The target was a carrier domain-containing protein from Streptomyces.

Target sequence: MEQADIADAVREVVREIVPQASEVEEGVLLSSLGLDSLASVELTLRLEDRFGVVFEDDEMAFEHFESVGSIVELLSAKNLA

Starting binder sequence: LEFYKRVIRRLRRRLRELYLQFERSDDEEERREIRRLIDITFAEFQEWMMAYQRAKALARLRAAQ

The two are predicted to dock like this:
């Protein structure tokens, strides 16, 4: 899966959970758009399901999930394996 | 470091279970209680993740000496 396709898919998942974030820049903090604990759990689960991955404990560091850009970087690294 | 990872793994599993319960529930009061439990458990998860990252950084620093 190409990195541009990864970014599109991540934005789709984020849009489903945080609708006001549908056209957000990749660097914008998702917490500033209203991502709470429930939505954070949902996000990680949907990403695992959407991309067919299992996030390792090391990968659950909050800097990896703070923005769309951070999520794309994490998934791109896993996809190249 | 494995102890931290085990606690984190247990908390992740609990969060997943709570989320699924939340999604299945039709009762507004039950959903509110489950959400409260998610908030508490997520806070614990965040605390353990921070402690794990600190422990990992210290181990890396000691290995560099």
């Amino acid at each position: 899966m190409e990195q541009a396709d990864i970014a599109d898919a991540v934005r789709e998942v984020v849009r489903e959970i945080v609708p006001q974030a549908s056209e957000v820049e990749e660097g914008v903090l998702l917490s500033s758009l209203g991502l709470d604990s429930l939505a954070s759990v949902e996000l990680t689960l949907r990403l695992e399901d959407r991309f067919g991955v299992v996030f390792e404990d090391d990968e659950m560091a909050f800097e990896h999930f703070e923005s769309v850009g951070s999520i794309v970087e994490l998934l791109s690294a896993k996809n190249l394996a | 470091l494995e102890f931290y990872k085990r606690v984190i793994r247990r908390l992740r599993r609990r969060l997943r279970e709570l989320y699924l319960q939340f999604e299945r529930s039709d009762d507004e009061e039950e959903r509110r209680e489950i959400r409260r439990l998610i908030d508490i458990t997520f806070a614990e998860f965040q605390e353990w993740m921070m402690a794990y990252q600190r422990a990992k950084a210290l181990a890396r620093l000691r290995a560099a000496q």

The structures and all effects on binding described here were computed, and should be read as a model's presumably reasonable guesses rather than as measurements.

The variant R9H/R12N came out about level with the starting design in the prediction. In the binder's first helix, R9 had formed a salt bridge with target D57, while R12 had paired with target E48 and D57, hydrogen-bonded to the F55 backbone and rested against M60. H9 and N12 both hydrogen-bonded to D57 instead. Binder R16 picked up the salt bridge to E48, and binder M49 reached target D58, which may have offset the losses. The starting sequence remained the working design.

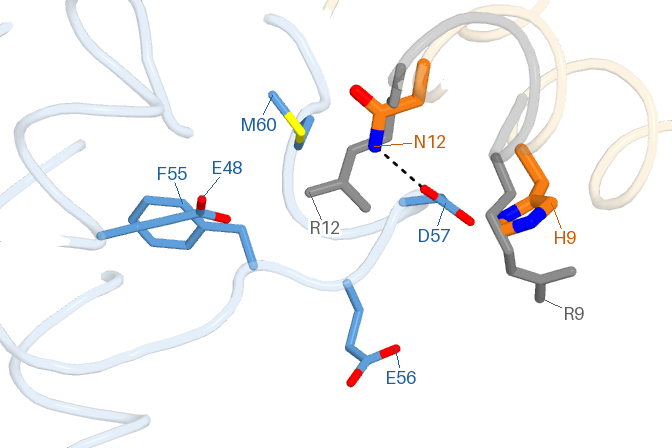
R12N and R9H near target E48, F55, D57 and M60, with old side chains in gray, new ones in orange and target residues in blue. The close-ups each come from a single predicted structure, whose polar contacts are dashed; the description keeps to bonds found in a majority of the models.

F42Y/M49F, in the binder's second helix, came out behind. Y42 kept the phenylalanine's contacts with target S37 and S40, added V41 and hydrogen-bonded to S40. F49 lay against target M60 and A61, as the methionine had. The contacts did not explain the setback.

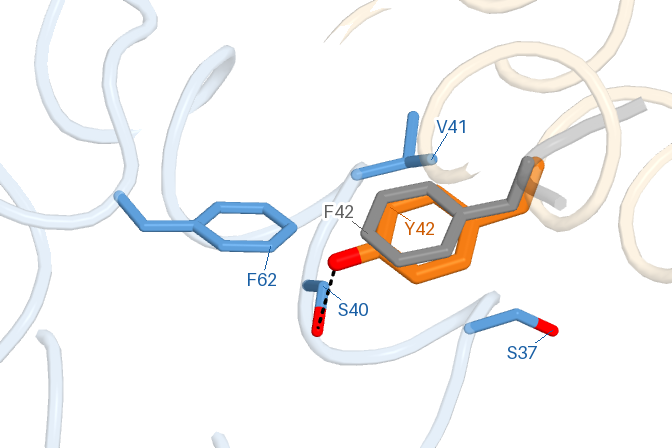
F42Y beside target S37, S40, V41 and F62.

With R12Y/D39S/F45W, the prediction fell far behind, and the binder could not be placed reliably. The mutations removed the charge that R12 offered target E48 and D57, shortened the side chain that had hydrogen-bonded to target S37, and enlarged the ring next to target M60. Since asparagine had been tolerated at position 12, crowding by the larger rings was a possible cause.

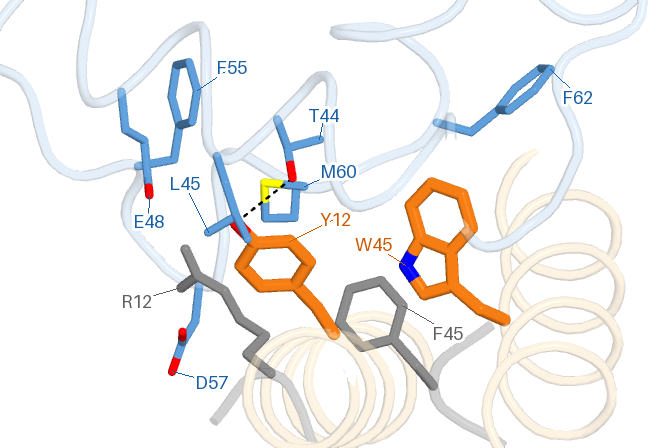
R12Y and F45W among target L45, E48, F55, D57, M60 and F62.

Y19H/Q46A also finished far behind, with an uncertain binding position. Binder Y19 had covered target L38, V41, E42 and L45 and hydrogen-bonded to E42, while binder Q46 had touched target F62. A smaller, more polar histidine might have suited the largely nonpolar patch poorly, and alanine offered little reach toward F62.

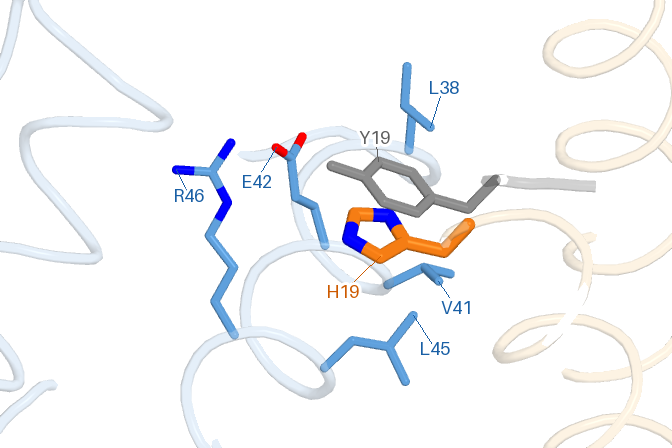
Y19H facing target L38, V41, E42 and L45.

The prediction put R9A/R16L behind the working design. L16 preserved the arginine's contact with target L45, but A9 only grazed target D57. Losing that salt bridge without a polar replacement was the likelier cost, and a new contact between binder M49 and target D58 evidently did not make up for it.

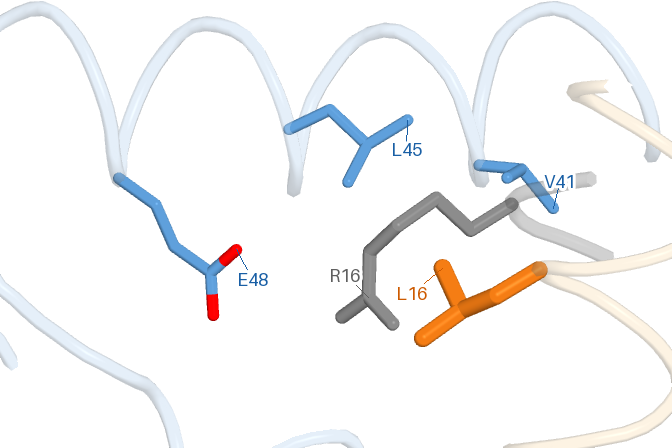
R16L near target V41, L45 and E48.

R9F/Y52L likewise came out behind. Phenylalanine could neither pair with nor hydrogen-bond to target D57 and made only marginal contact. In the second helix, L52 lost the tyrosine's hold on target D58. Both mutations thus withdrew contact from the same acidic stretch.

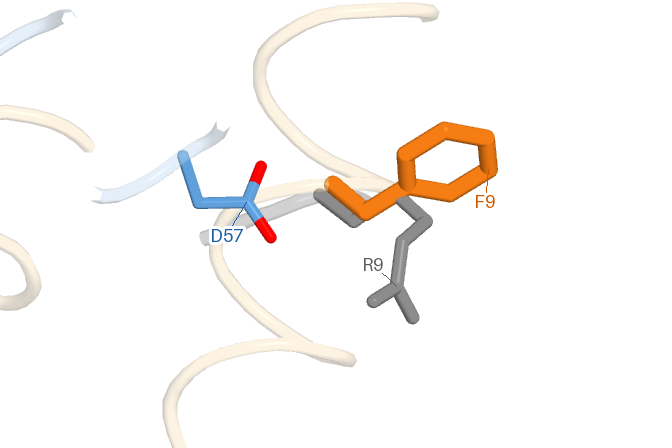
R9F next to target D57.

Y19I/F45Y landed far behind, and no dependable complex was predicted. Isoleucine branches close to the backbone and might have fitted poorly where binder Y19 had spread over target L38, V41 and L45. Y45 added a hydroxyl to a ring that had lain against nonpolar target M60. Either change could have been responsible.

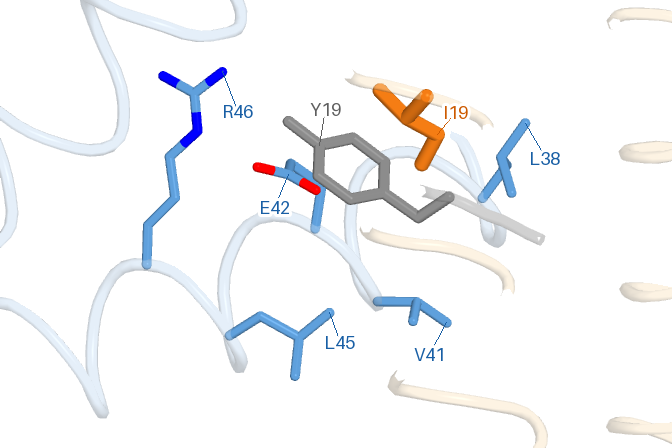
Y19I opposite target L38, V41, E42 and L45.

For I8S/R9M, the result was again far behind the working design, with no settled binding position. Both original residues had engaged target D57, I8 through close packing and R9 through charge. Shrinking one and neutralizing the other plausibly loosened this end of the first helix.

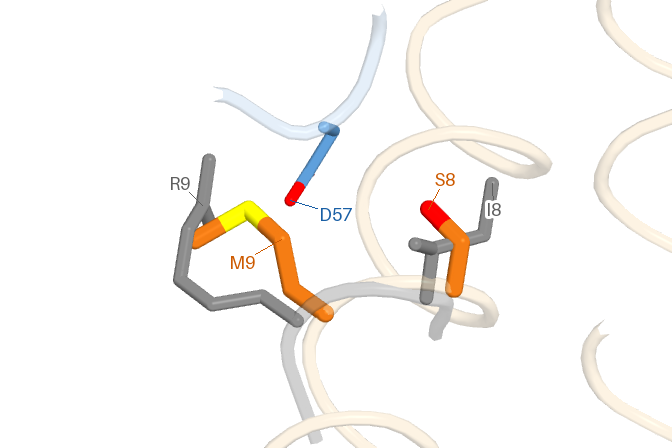
R9M and I8S around target D57.

R16Y/R35Q came out far behind in the prediction and gave no trustworthy arrangement of the chains. Binder R16 had leaned on target L45, and binder R35 had paired with target D36 while touching L38. Removing both positive charges may have weakened attraction to the acidic target, though a poor fit of the tyrosine was also possible.

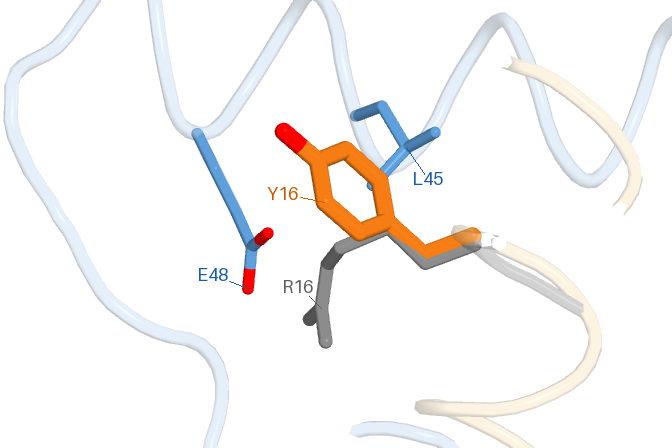
R16Y near target L45 and E48, with the variant laid onto the earlier design's pose.

L15F/Y19T/R35L trailed by a wide margin, its placement unresolved. It put a bulkier ring where binder L15 had met target V41, left a short threonine in place of Y19, and removed the charge facing target D36. Disturbing so much of the surface around target L38 and V41 probably spoiled the fit.

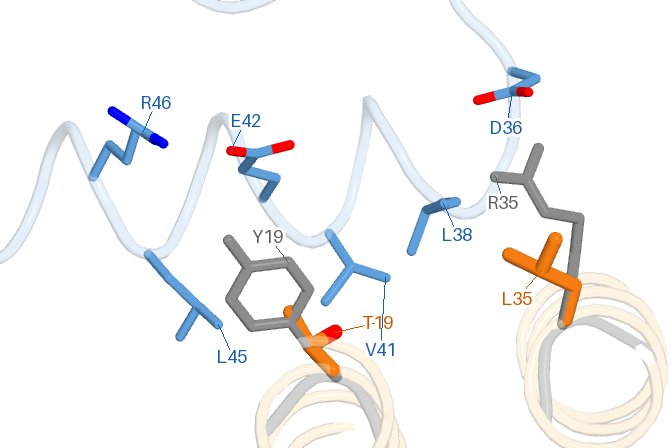
Y19T and R35L near target D36, L38, V41 and E42, with the variant superimposed on the earlier design's pose.

The prediction left R9M/R35K/Q53F far behind as well, without a reliable docking position. M9 could not sustain the salt bridge to target D57, K35 retained a positive charge for D36, and F53 replaced a glutamine that had only brushed target D58 and A61. R9M had now appeared twice in heavy losses, though never alone.

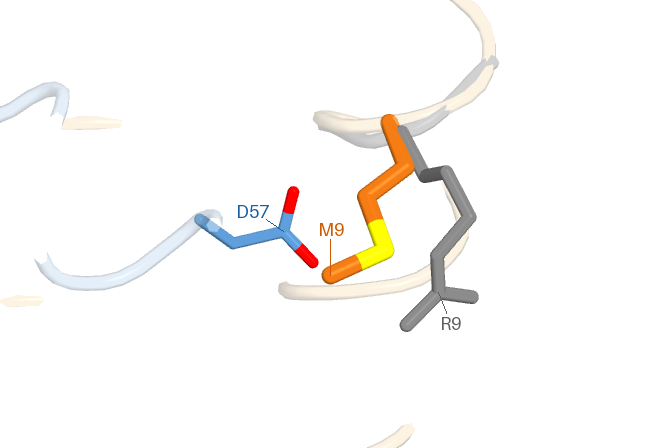
R9M beside target D57, with the variant overlaid on the earlier design's pose.

R9Y/D39E/F42Y came out behind. Y9 scarcely reached target D57, and the longer E39 lost the aspartate's hydrogen bond to target S37. Y42 added target V41 to its contacts and binder M49 gained target D58, but the lost polar interactions apparently mattered more.

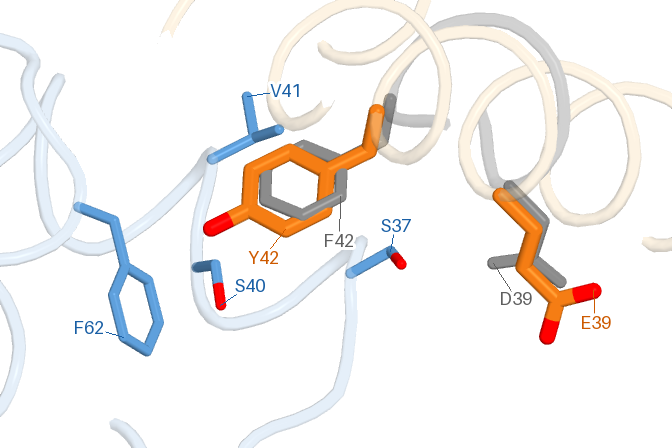
F42Y and D39E near target S37, S40 and V41.

E23K/R35H came out ahead in the prediction. Binder E23 had sat close to the like-charged target E42, whereas K23 made no persistent contact. H35 stayed against target L38 but gave up the arginine's salt bridge to D36. With no contact added, relief of the repulsion at position 23 was the most plausible explanation. This variant became the working design.

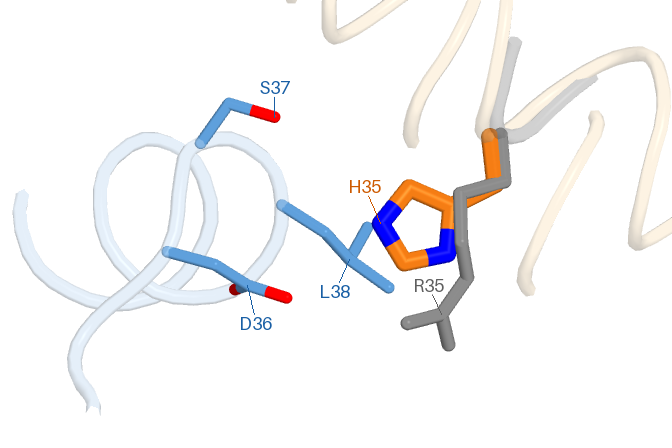
R35H beside target D36, S37 and L38.

Y19L/F45L/M49V moved ahead of that design. Binder L19 still touched target L38 and E42 but lost V41, L45 and the hydrogen bond to E42. Binder L45 no longer held steady contact with target M60, while V49 kept M60 and A61 and added D58. Elsewhere, binder K23 formed a salt bridge with target E42 and binder Q46 hydrogen-bonded to the backbone of target M60 and F62, although binder D39 lost its bond to target S37.

The smaller side chains may have let the helices settle into a position that allowed these new interactions. Y19 was therefore replaceable, at least by a nonpolar, helix-favoring leucine in this combination. All three mutations were carried forward.

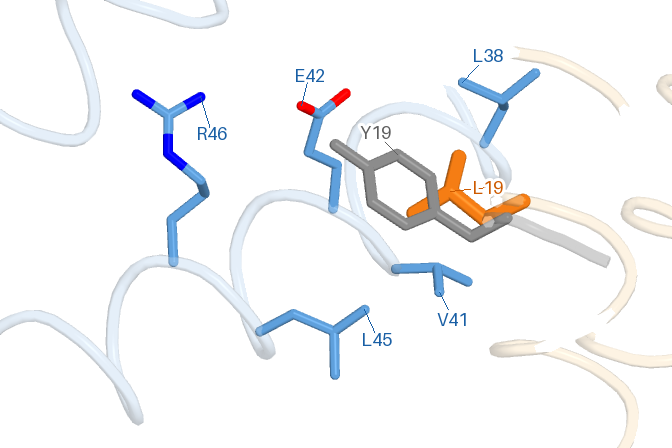
Y19L facing target L38, V41, E42 and L45.

The prediction placed K5R/F42Y ahead of the updated working design. Binder K5 had hardly reached target D57, but the longer arginine formed a salt bridge with it. Y42 touched target S37, S40 and V41, just as F42 did by this stage. The new salt bridge was the likelier source of the gain, particularly as earlier variants containing F42Y had fallen behind. Both mutations joined the working design.

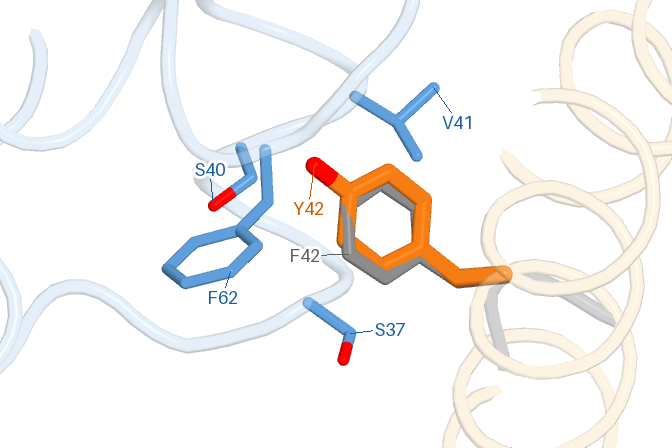
F42Y against target S37, S40 and V41.

R12P/Y42L/L45F came out far behind, with no credible placement on the target. Proline removed the interactions of binder R12 with target E48, D57, F55 and M60 and probably disrupted the first helix. Binder L42 lacked the ring that had covered target S37, S40 and V41, while F45 restored bulk near target M60.

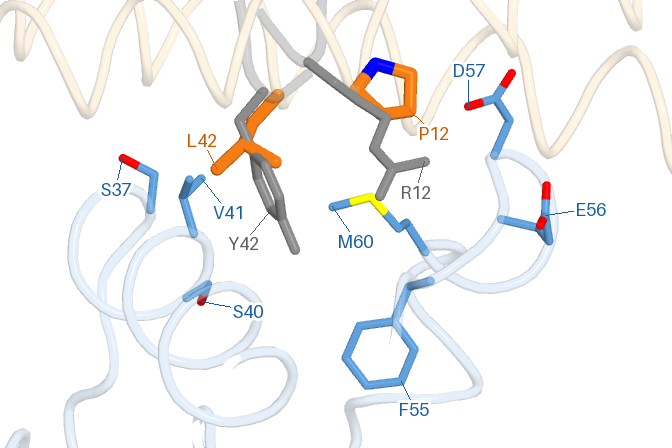
R12P and Y42L near target S37, S40, V41, F55, D57 and M60.

F22Y/Q53I/Q65N made essentially no difference to the prediction and was not retained. Binder Y22 lay against target L38 as phenylalanine had. I53 exchanged a hydrogen bond to the backbone of target D58 for packing against that residue, and the binder's terminal position 65 had no lasting contact either way.

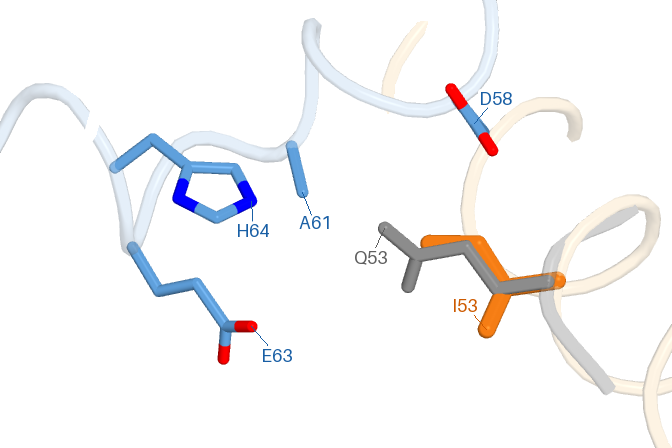
Q53I near target D58 and A61.

L37M/T41S finished roughly even with the working design, which stayed unchanged. Neither of these second-helix positions engaged the target consistently before or after mutation, in keeping with the neutral result.

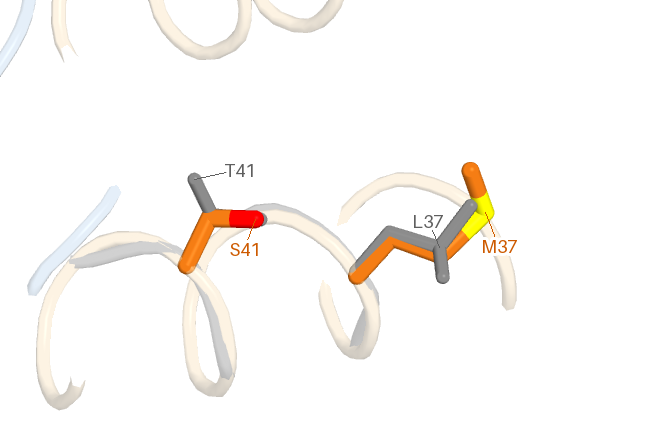
L37M and T41S, with no target residue close enough to be drawn.

K23N/Y42P/Q46R fell far behind, and its binding position was undetermined. N23 removed the charge paired with target E42, and P42 put a helix breaker in place of the ring at target S37, S40 and V41. Arginine replaced the glutamine that had hydrogen-bonded to the backbone of target M60 and F62. The proline was a strong suspect, but its effect was not isolated.

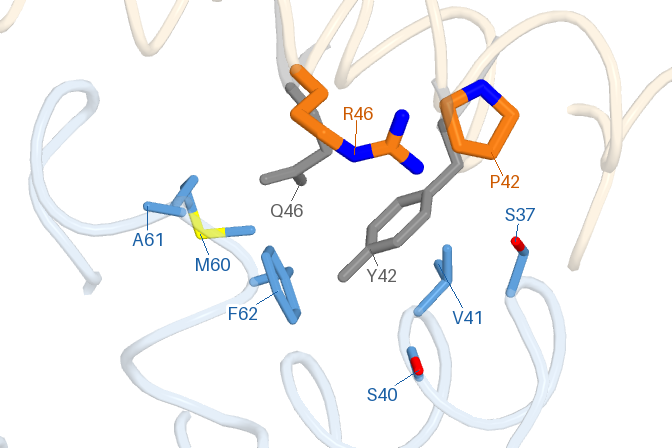
Y42P and Q46R near target S37, S40, V41, M60, A61 and F62, with the variant laid onto the earlier design's pose.

The best design overall carried K5R/Y19L/E23K/R35H/F42Y/F45L/M49V. It came out far ahead of the start in the prediction, with a confidently modelled interface.

Final binder sequence: LEFYRRVIRRLRRRLRELLLQFKRSDDEEERREIHRLIDITYAELQEWVMAYQRAKALARLRAAQ

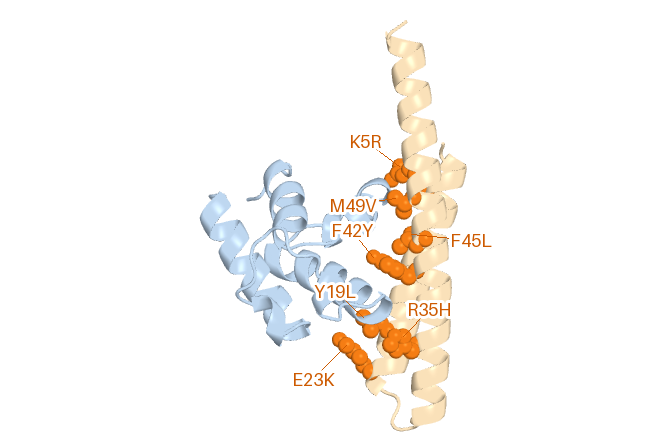
The final complex, with the target in pale blue, the binder in pale orange and side chains that differ from the start as orange spheres.

Overall, the predictions favored positive charge facing the target's acidic residues. Binder R5, R9 and R12 converged on target D57, R12 also reached E48, and K23 and K56 paired with target E42 and D58, respectively. Hydrogen-bonding residues were tolerated at positions 9 and 12 when R16 took over target E48.

Around target L38, V41 and L45, the favored design offered nonpolar contact from binder L15, L19, F22, I38 and the long chain of R16. An aromatic residue at binder position 42 covered target S37, S40 and V41, and H35 hydrogen-bonded to target D36. Near target M60, compact nonpolar residues at binder positions 45 and 49 were favored together, alongside Q46 for backbone hydrogen bonds, while Y52 and Q53 engaged target D58.

The predictions argued against an acidic residue near target E42, nonpolar or tyrosine replacements for binder R9, histidine, isoleucine or threonine at binder position 19, and proline within either helix. Because every variant combined mutations, each of these preferences remained an inference.